A tryptophan sits on a helical face of the target, a DUF6074 family protein from Phyllobacteriaceae, with greasy side chains on one hand and charged ones on the other. Facing it is a helical minibinder of 94 residues. All structures and changes in binding described here come from computation, and none from measurement.

Target: MQSTVTAFPLSRQQKLVRGIADVLRCKRGDDATLFWRDAAKALMQNLIARGVDARSAQDEVRGLFYAVMGEMEADVQAQKGRAPF

Starting binder: MVDLKKLYKRLKKKGKSLSEEDLKEFEKEAGKYFLEVAKKRGLKGVSELELYVNIFRAMAALVFRYSESPEEAAERIKKMAEELIERIEKALKQ

Structure prediction before any mutation:
Amino acid sequence: MQSTVTAFPLSRQQKLVRGIADVLRCKRGDDATLFWRDAAKALMQNLIARGVDARSAQDEVRGLFYAVMGEMEADVQAQKGRAPF
Amino acid sequence: MVDLKKLYKRLKKKGKSLSEEDLKEFEKEAGKYFLEVAKKRGLKGVSELELYVNIFRAMAALVFRYSESPEEAAERIKKMAEELIERIEKALKQ
Repeated sequence: MQSTVTAFPLSRQQKLVRGIADVLRCKRGDDATLFWRDAAKALMQNLIARGVDARSAQDEVRGLFYAVMGEMEADVQAQKGRAPF
Repeated sequence: MVDLKKLYKRLKKKGKSLSEEDLKEFEKEAGKYFLEVAKKRGLKGVSELELYVNIFRAMAALVFRYSESPEEAAERIKKMAEELIERIEKALKQ
């Protein structure tokens, strides 16, 4: 058995997640859509080229994007969720 | 309501490999679907929706590109929309 899916260091995934979230905060409309589309395409192509089946590759990409959402949700909460106090 | 299954079937019926225009059309309609669902959940006008619809569109392109059937595609897209909207709702509730 090769290394597990967790062989990719979580700290590298965390920096990637934050980096993507930071980019998306600066993008709007079509620019944000193109960035997401390109990222998803590149990740899928890379995973499939490494022999990951399409279903598992989709799950990996979805997991990454949900982590990016988690970063953006934290940003929203920091800006909106505090009482004026 | 956007009928993503019907759109999927029409685009796949062309008998061509996926084109950028096909993906763009599917993304656009998927984005409309997401916003319709969000409006039903009372999220109209939430600024975060513009950001999350872009995530949804990218994931919908994956579903369109790698799904084997319109039923599978529709199910996955519906599940993803629910998951994203639930995340937004939780973030707003604190």

That tryptophan is W36. The binder's third helix lays I55, A58 and M59 across the surface formed by target W36, V61, F65 and M69, with its second and fourth helices on either side. Each step alters the reference, the best design so far.

The first step, E27Q/Y52F/L62A, ranks worse. It removes the charge that pairs with target R37, the hydroxyl of a tyrosine beside target M69, and most of a leucine lying against target A40, M44 and V61. The variant cannot be placed reliably, so the blame stays shared.

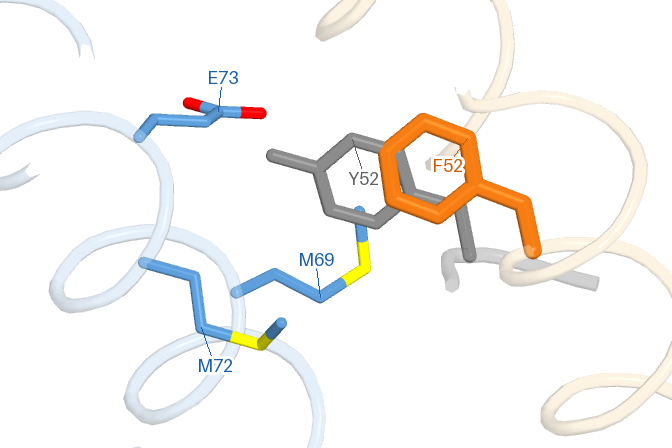
Y52F near target M69, M72 and E73, with the old side chain gray, the new one orange and target residues blue. In every panel, a dashed line is a polar contact in that particular model; the text counts only contacts that most of the models share.

M59I/L62W is predicted to weaken binding. Binder M59 lies against target V61, R62 and F65, next to the spot L62 fills. A branched isoleucine and a bulky indole may fit poorly there, though the model is too uncertain to show it.

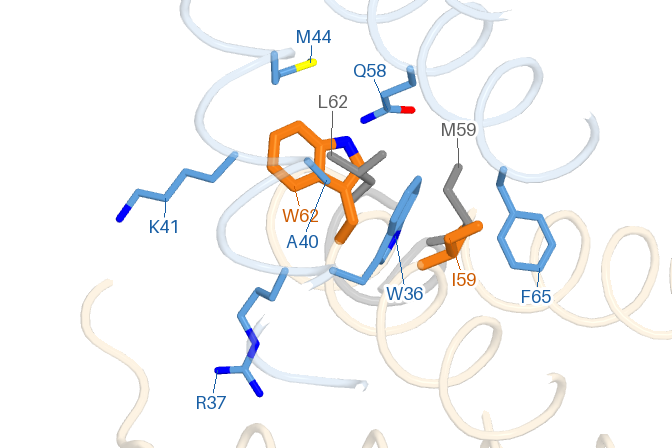
M59I/L62W among target W36, A40, M44 and F65.

With L51A/E83G, the modelled interaction gets weaker. Binder L51 covered target M72, while E83 hydrogen-bonded to target Y66. No trustworthy arrangement emerges, but both replacements are probably too short for those jobs, and glycine can loosen a helix.

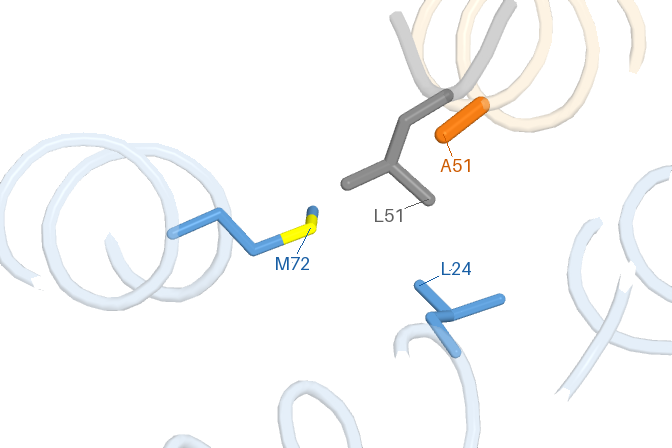
L51A, laid onto the earlier design's pose, near target L24 and M72.

L51Y/A58G/R65E is predicted to stabilize the complex greatly and becomes the reference. Binder R65 sat uncomfortably near the like charge of target K41, and glutamate turns that into a salt bridge. The new tyrosine keeps the contact with target M72. Where alanine pressed on target W36, glycine only skims T33, W36 and R37, perhaps letting the helices settle closer. The charge reversal is the easiest explanation, but it is not tested alone.

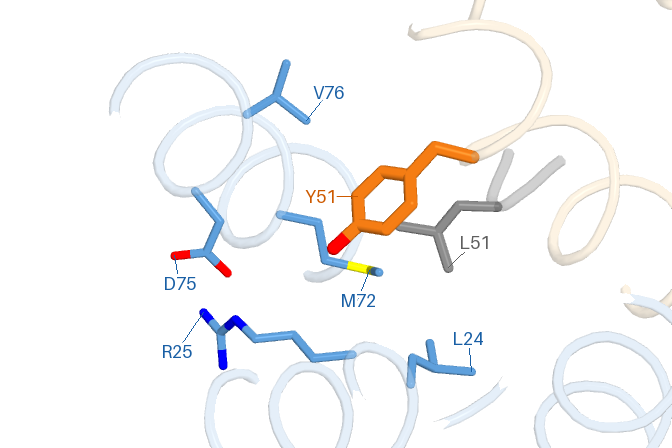
L51Y near target L24, M72 and V76.

E20D/E27D/L62A ranks worse. Both binder glutamates paired with target R37. Of the shorter aspartates, only D27 still reaches it, and that position loses its contact with target T33. Alanine merely grazes target A40, where leucine also met K41 and V61. Reach seems to matter along this edge.

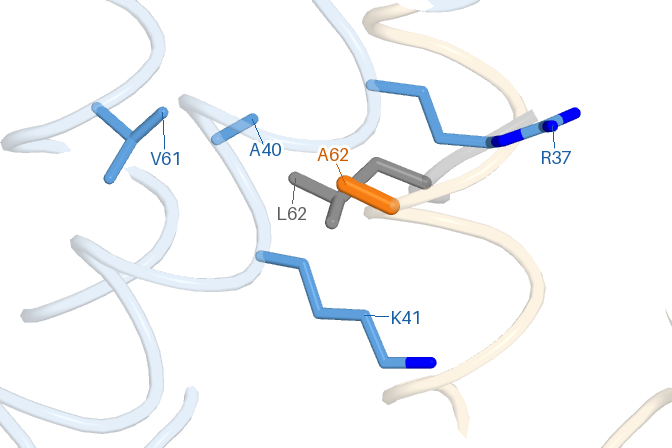
L62A facing target R37, A40, K41 and V61.

I55M/F56S is predicted to destabilize the complex. Methionine keeps target L24, W36 and F65 but trades M69 and M72 for V68, and serine all but lets go of target F65. The nonpolar center is probably less well filled.

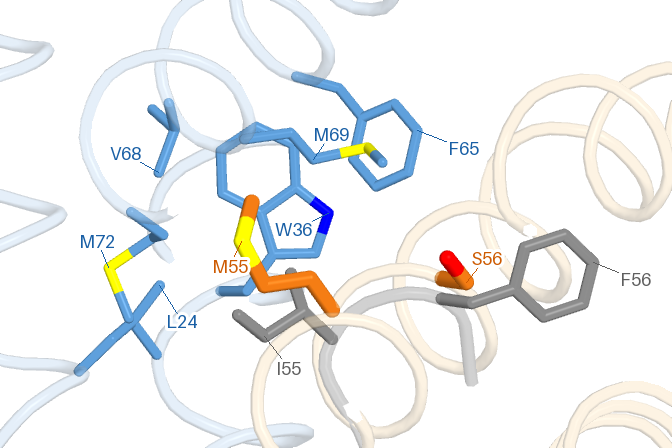
I55M/F56S among target L24, W36, F65, V68, M69 and M72.

E20D/Y66E/R87A is predicted to be severely damaging. It shortens a partner of target R37, swaps the ring resting on target M44 for a charge, and trims the arginine lying along target Y66. Acid beside methionine is a plausible culprit, though no dependable pose is available to check.

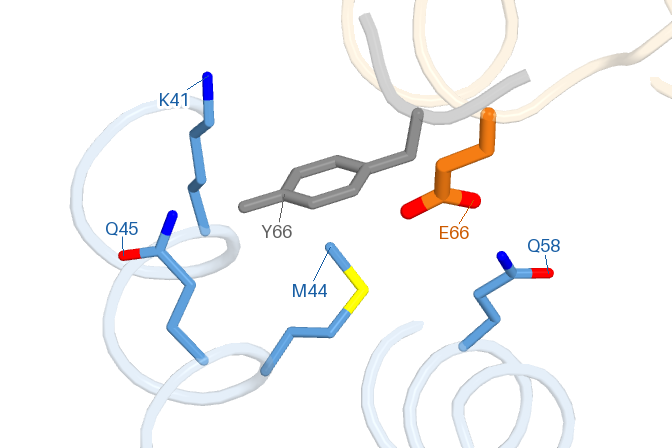
Y66E near target K41, M44, Q45 and Q58.

G58D/I88P ranks far worse. Aspartate brings bulk and charge to the narrow space by target W36, while proline interrupts the binder's fourth helix near target E73. Either could explain why the docking becomes uncertain.

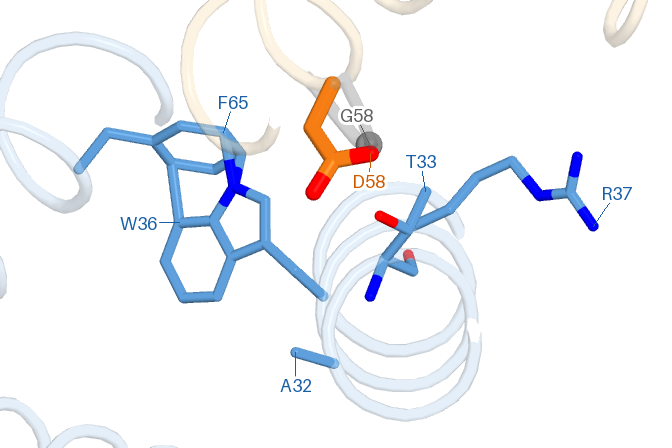
G58D facing target T33, W36 and R37.

I55V/R57K/R87A is predicted to strengthen binding, and all three substitutions carry forward. Valine touches the same nonpolar target residues as isoleucine. Lysine preserves the salt bridge to target D30 and adds contact with T33. Alanine gives up target Y66, so binder R87 appears dispensable. The source of the gain is unclear.

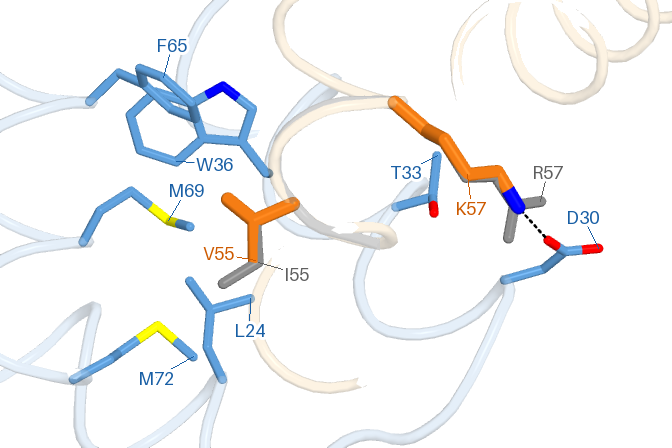
I55V/R57K with target L24, D30, T33, W36 and F65.

E25K/V55I ranks worse. Binder position 25 has no lasting contact with the target before or after, and isoleucine meets the same partners as valine. Binder Y51 slips off target V76 while other contacts form, leaving no clear explanation.

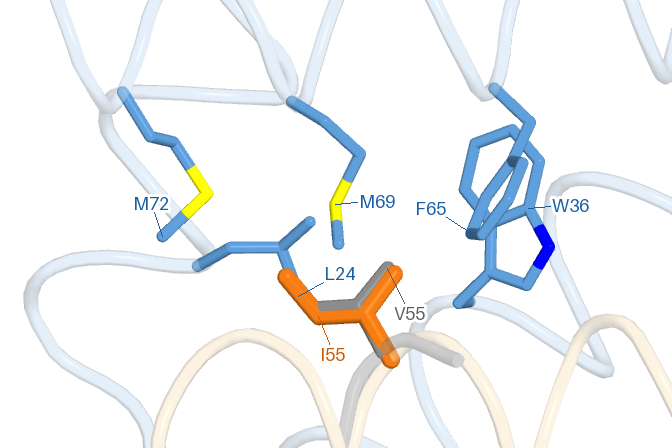
V55I amid target L24, W36, F65, M69 and M72.

The modelled interaction gets much weaker with N54I/V55I. Binder N54 nestled against target G29, in a loop, and made a backbone hydrogen bond with T33. The variant has no convincing placement, but a branched, nonpolar side chain may not suit that corner.

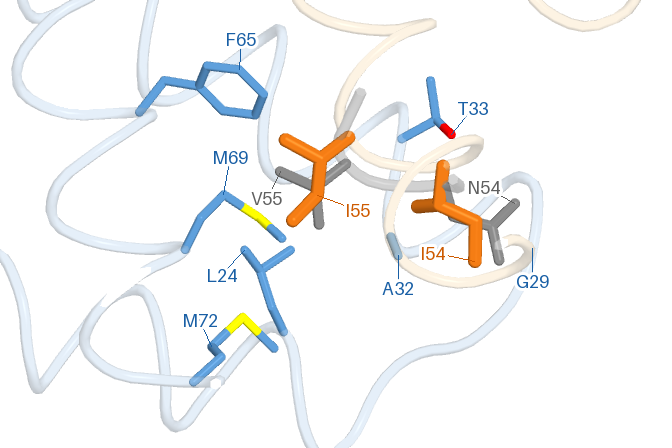
N54I/V55I near target G29, T33, F65 and M69.

V55I/S67E/L84F is predicted to weaken binding sharply. Binder S67 is a loop residue with no regular target partner, whereas L84 leaned on target M69. A rigid ring could crowd that spot, although the model is too unsure to confirm it.

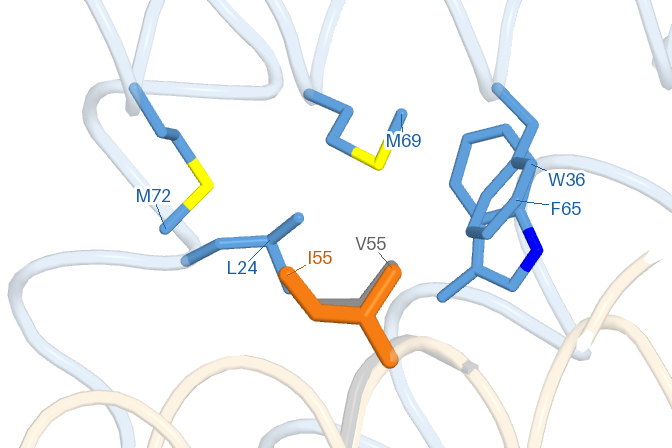
V55I shown with target L24, W36, F65, M69 and M72.

L49D/V55I is predicted to be advantageous and gives a new reference. Position 49, in a binder loop, stays clear of the target, and isoleucine again keeps valine's partners. Nearby, binder Y51 gains contact with target M69 and hydrogen bonds to E73, so the benefit may be indirect. Since V55I appears in both better and worse variants, its companions probably decide the outcome.

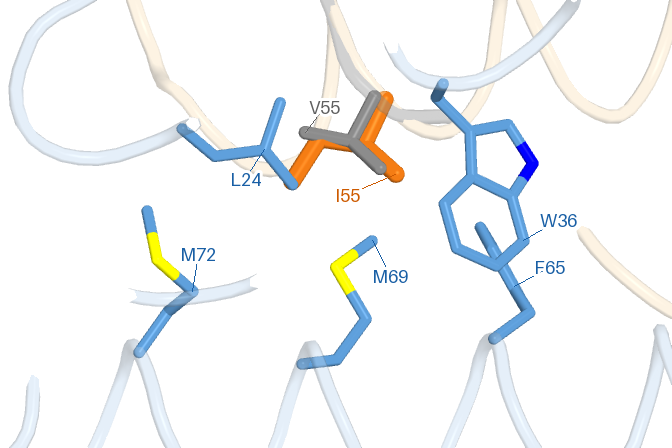
V55I against target L24, W36, F65, M69 and M72.

L23P/E27Q ranks much worse. Both binder residues lay against target R37, and E27 also formed a salt bridge with it. Glutamine removes that charge and proline may distort the second helix. The modelled complex is no longer reliable.

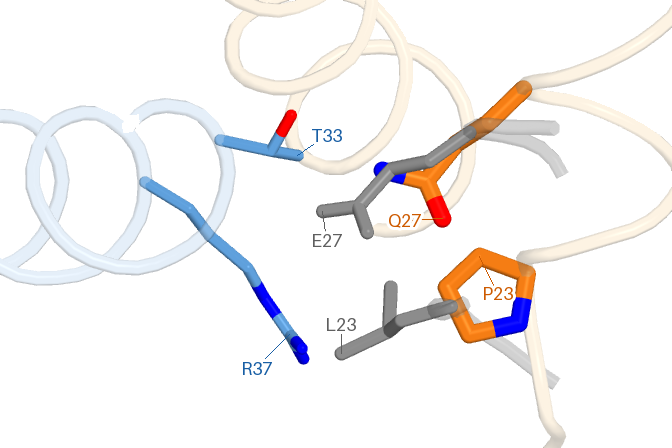
L23P/E27Q beside target T33 and R37.

K40E/N54I/G58Q is predicted to destabilize the complex strongly. Binder K40 had no stable target contact, but the other two positions flank target T33. Although the pose is unresolved, the result fits the earlier setbacks involving isoleucine at 54 and a larger residue at 58.

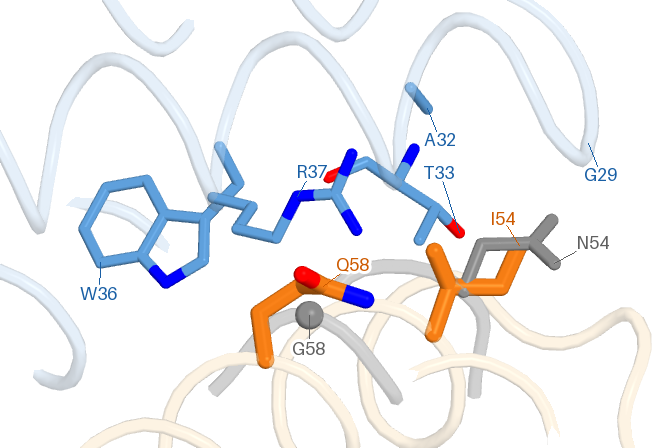
N54I/G58Q facing target G29, T33, W36 and R37.

With K57H/L84W, predicted binding falls steeply. Histidine, shorter and mostly neutral, is a poor stand-in for the lysine paired with target D30, and tryptophan puts another large ring by target M69. With no credible docking, both remain suspects.

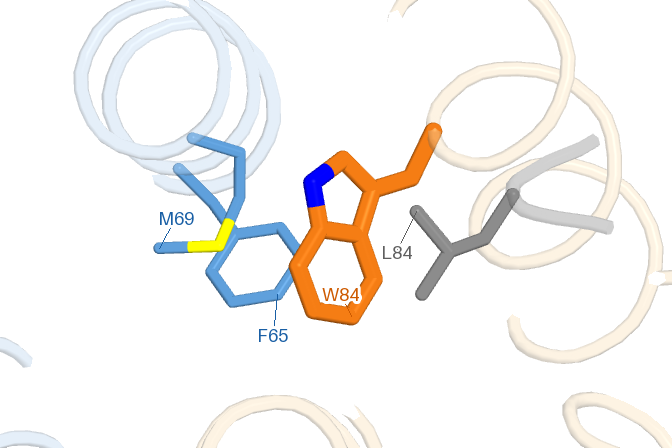
L84W near target F65 and M69.

L84V/L92Q ranks better and is kept. Valine holds target M69 and also meets F65, while glutamine drops a faint contact with target F85. Binder M80 shifts from target R62 onto F65, as binder F56 leaves it. Together with the aromatic variants, this suggests that position 84 has limited room.

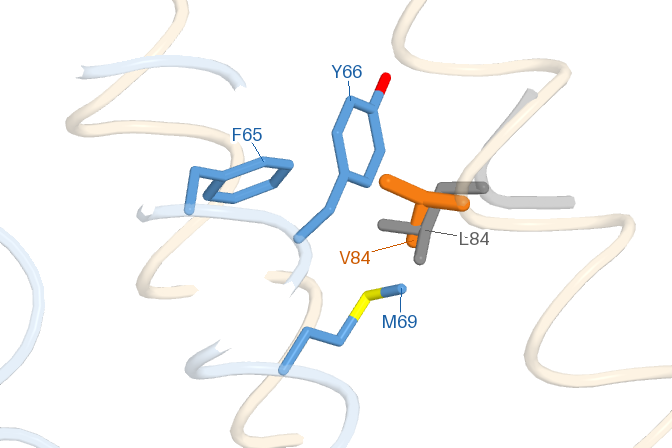
L84V beside target F65, Y66 and M69.

That design is the best overall. It ranks far above the start, has a confidently predicted interface, and carries L49D/L51Y/R57K/A58G/R65E/L84V/R87A/L92Q.

Final binder: MVDLKKLYKRLKKKGKSLSEEDLKEFEKEAGKYFLEVAKKRGLKGVSEDEYYVNIFKGMAALVFEYSESPEEAAERIKKMAEEVIEAIEKAQKQ

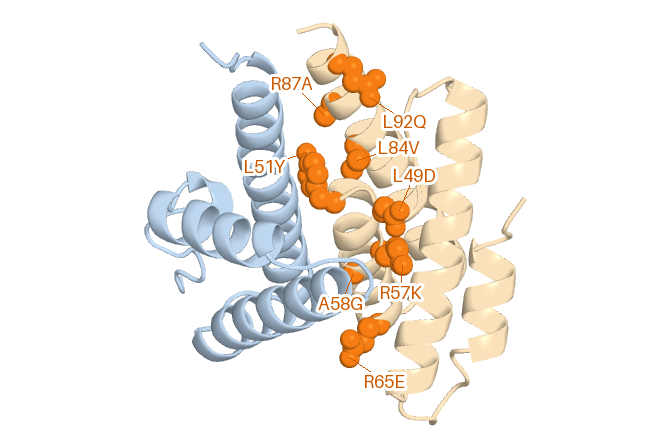
The final complex, with the target pale blue, the binder pale orange and side chains that differ from the start as orange spheres.

Because the substitutions came in groups, what this target wants has to be inferred. The predictions favor a compact nonpolar center over target W36, F65 and M69: isoleucine or valine at binder position 55, methionine at 59, valine at 84 and glycine at 58. Leucine at 62 covers target A40, tyrosine at 66 covers M44, and tyrosine at 51 combines packing with hydrogen bonds at M69 and E73.

Around the rim, they favor complementary charges with enough reach: binder glutamates at 20 and 27 for target R37, glutamate at 65 for K41, and lysine at 57 for D30. Asparagine at 54 and glutamate at 83 supply hydrogen bonds to target T33 and Y66. The models argue against bulk at binder positions 58 and 84, alanine or tryptophan at 62, isoleucine at 54, shortened or neutralized partners for target R37, and prolines within the helices.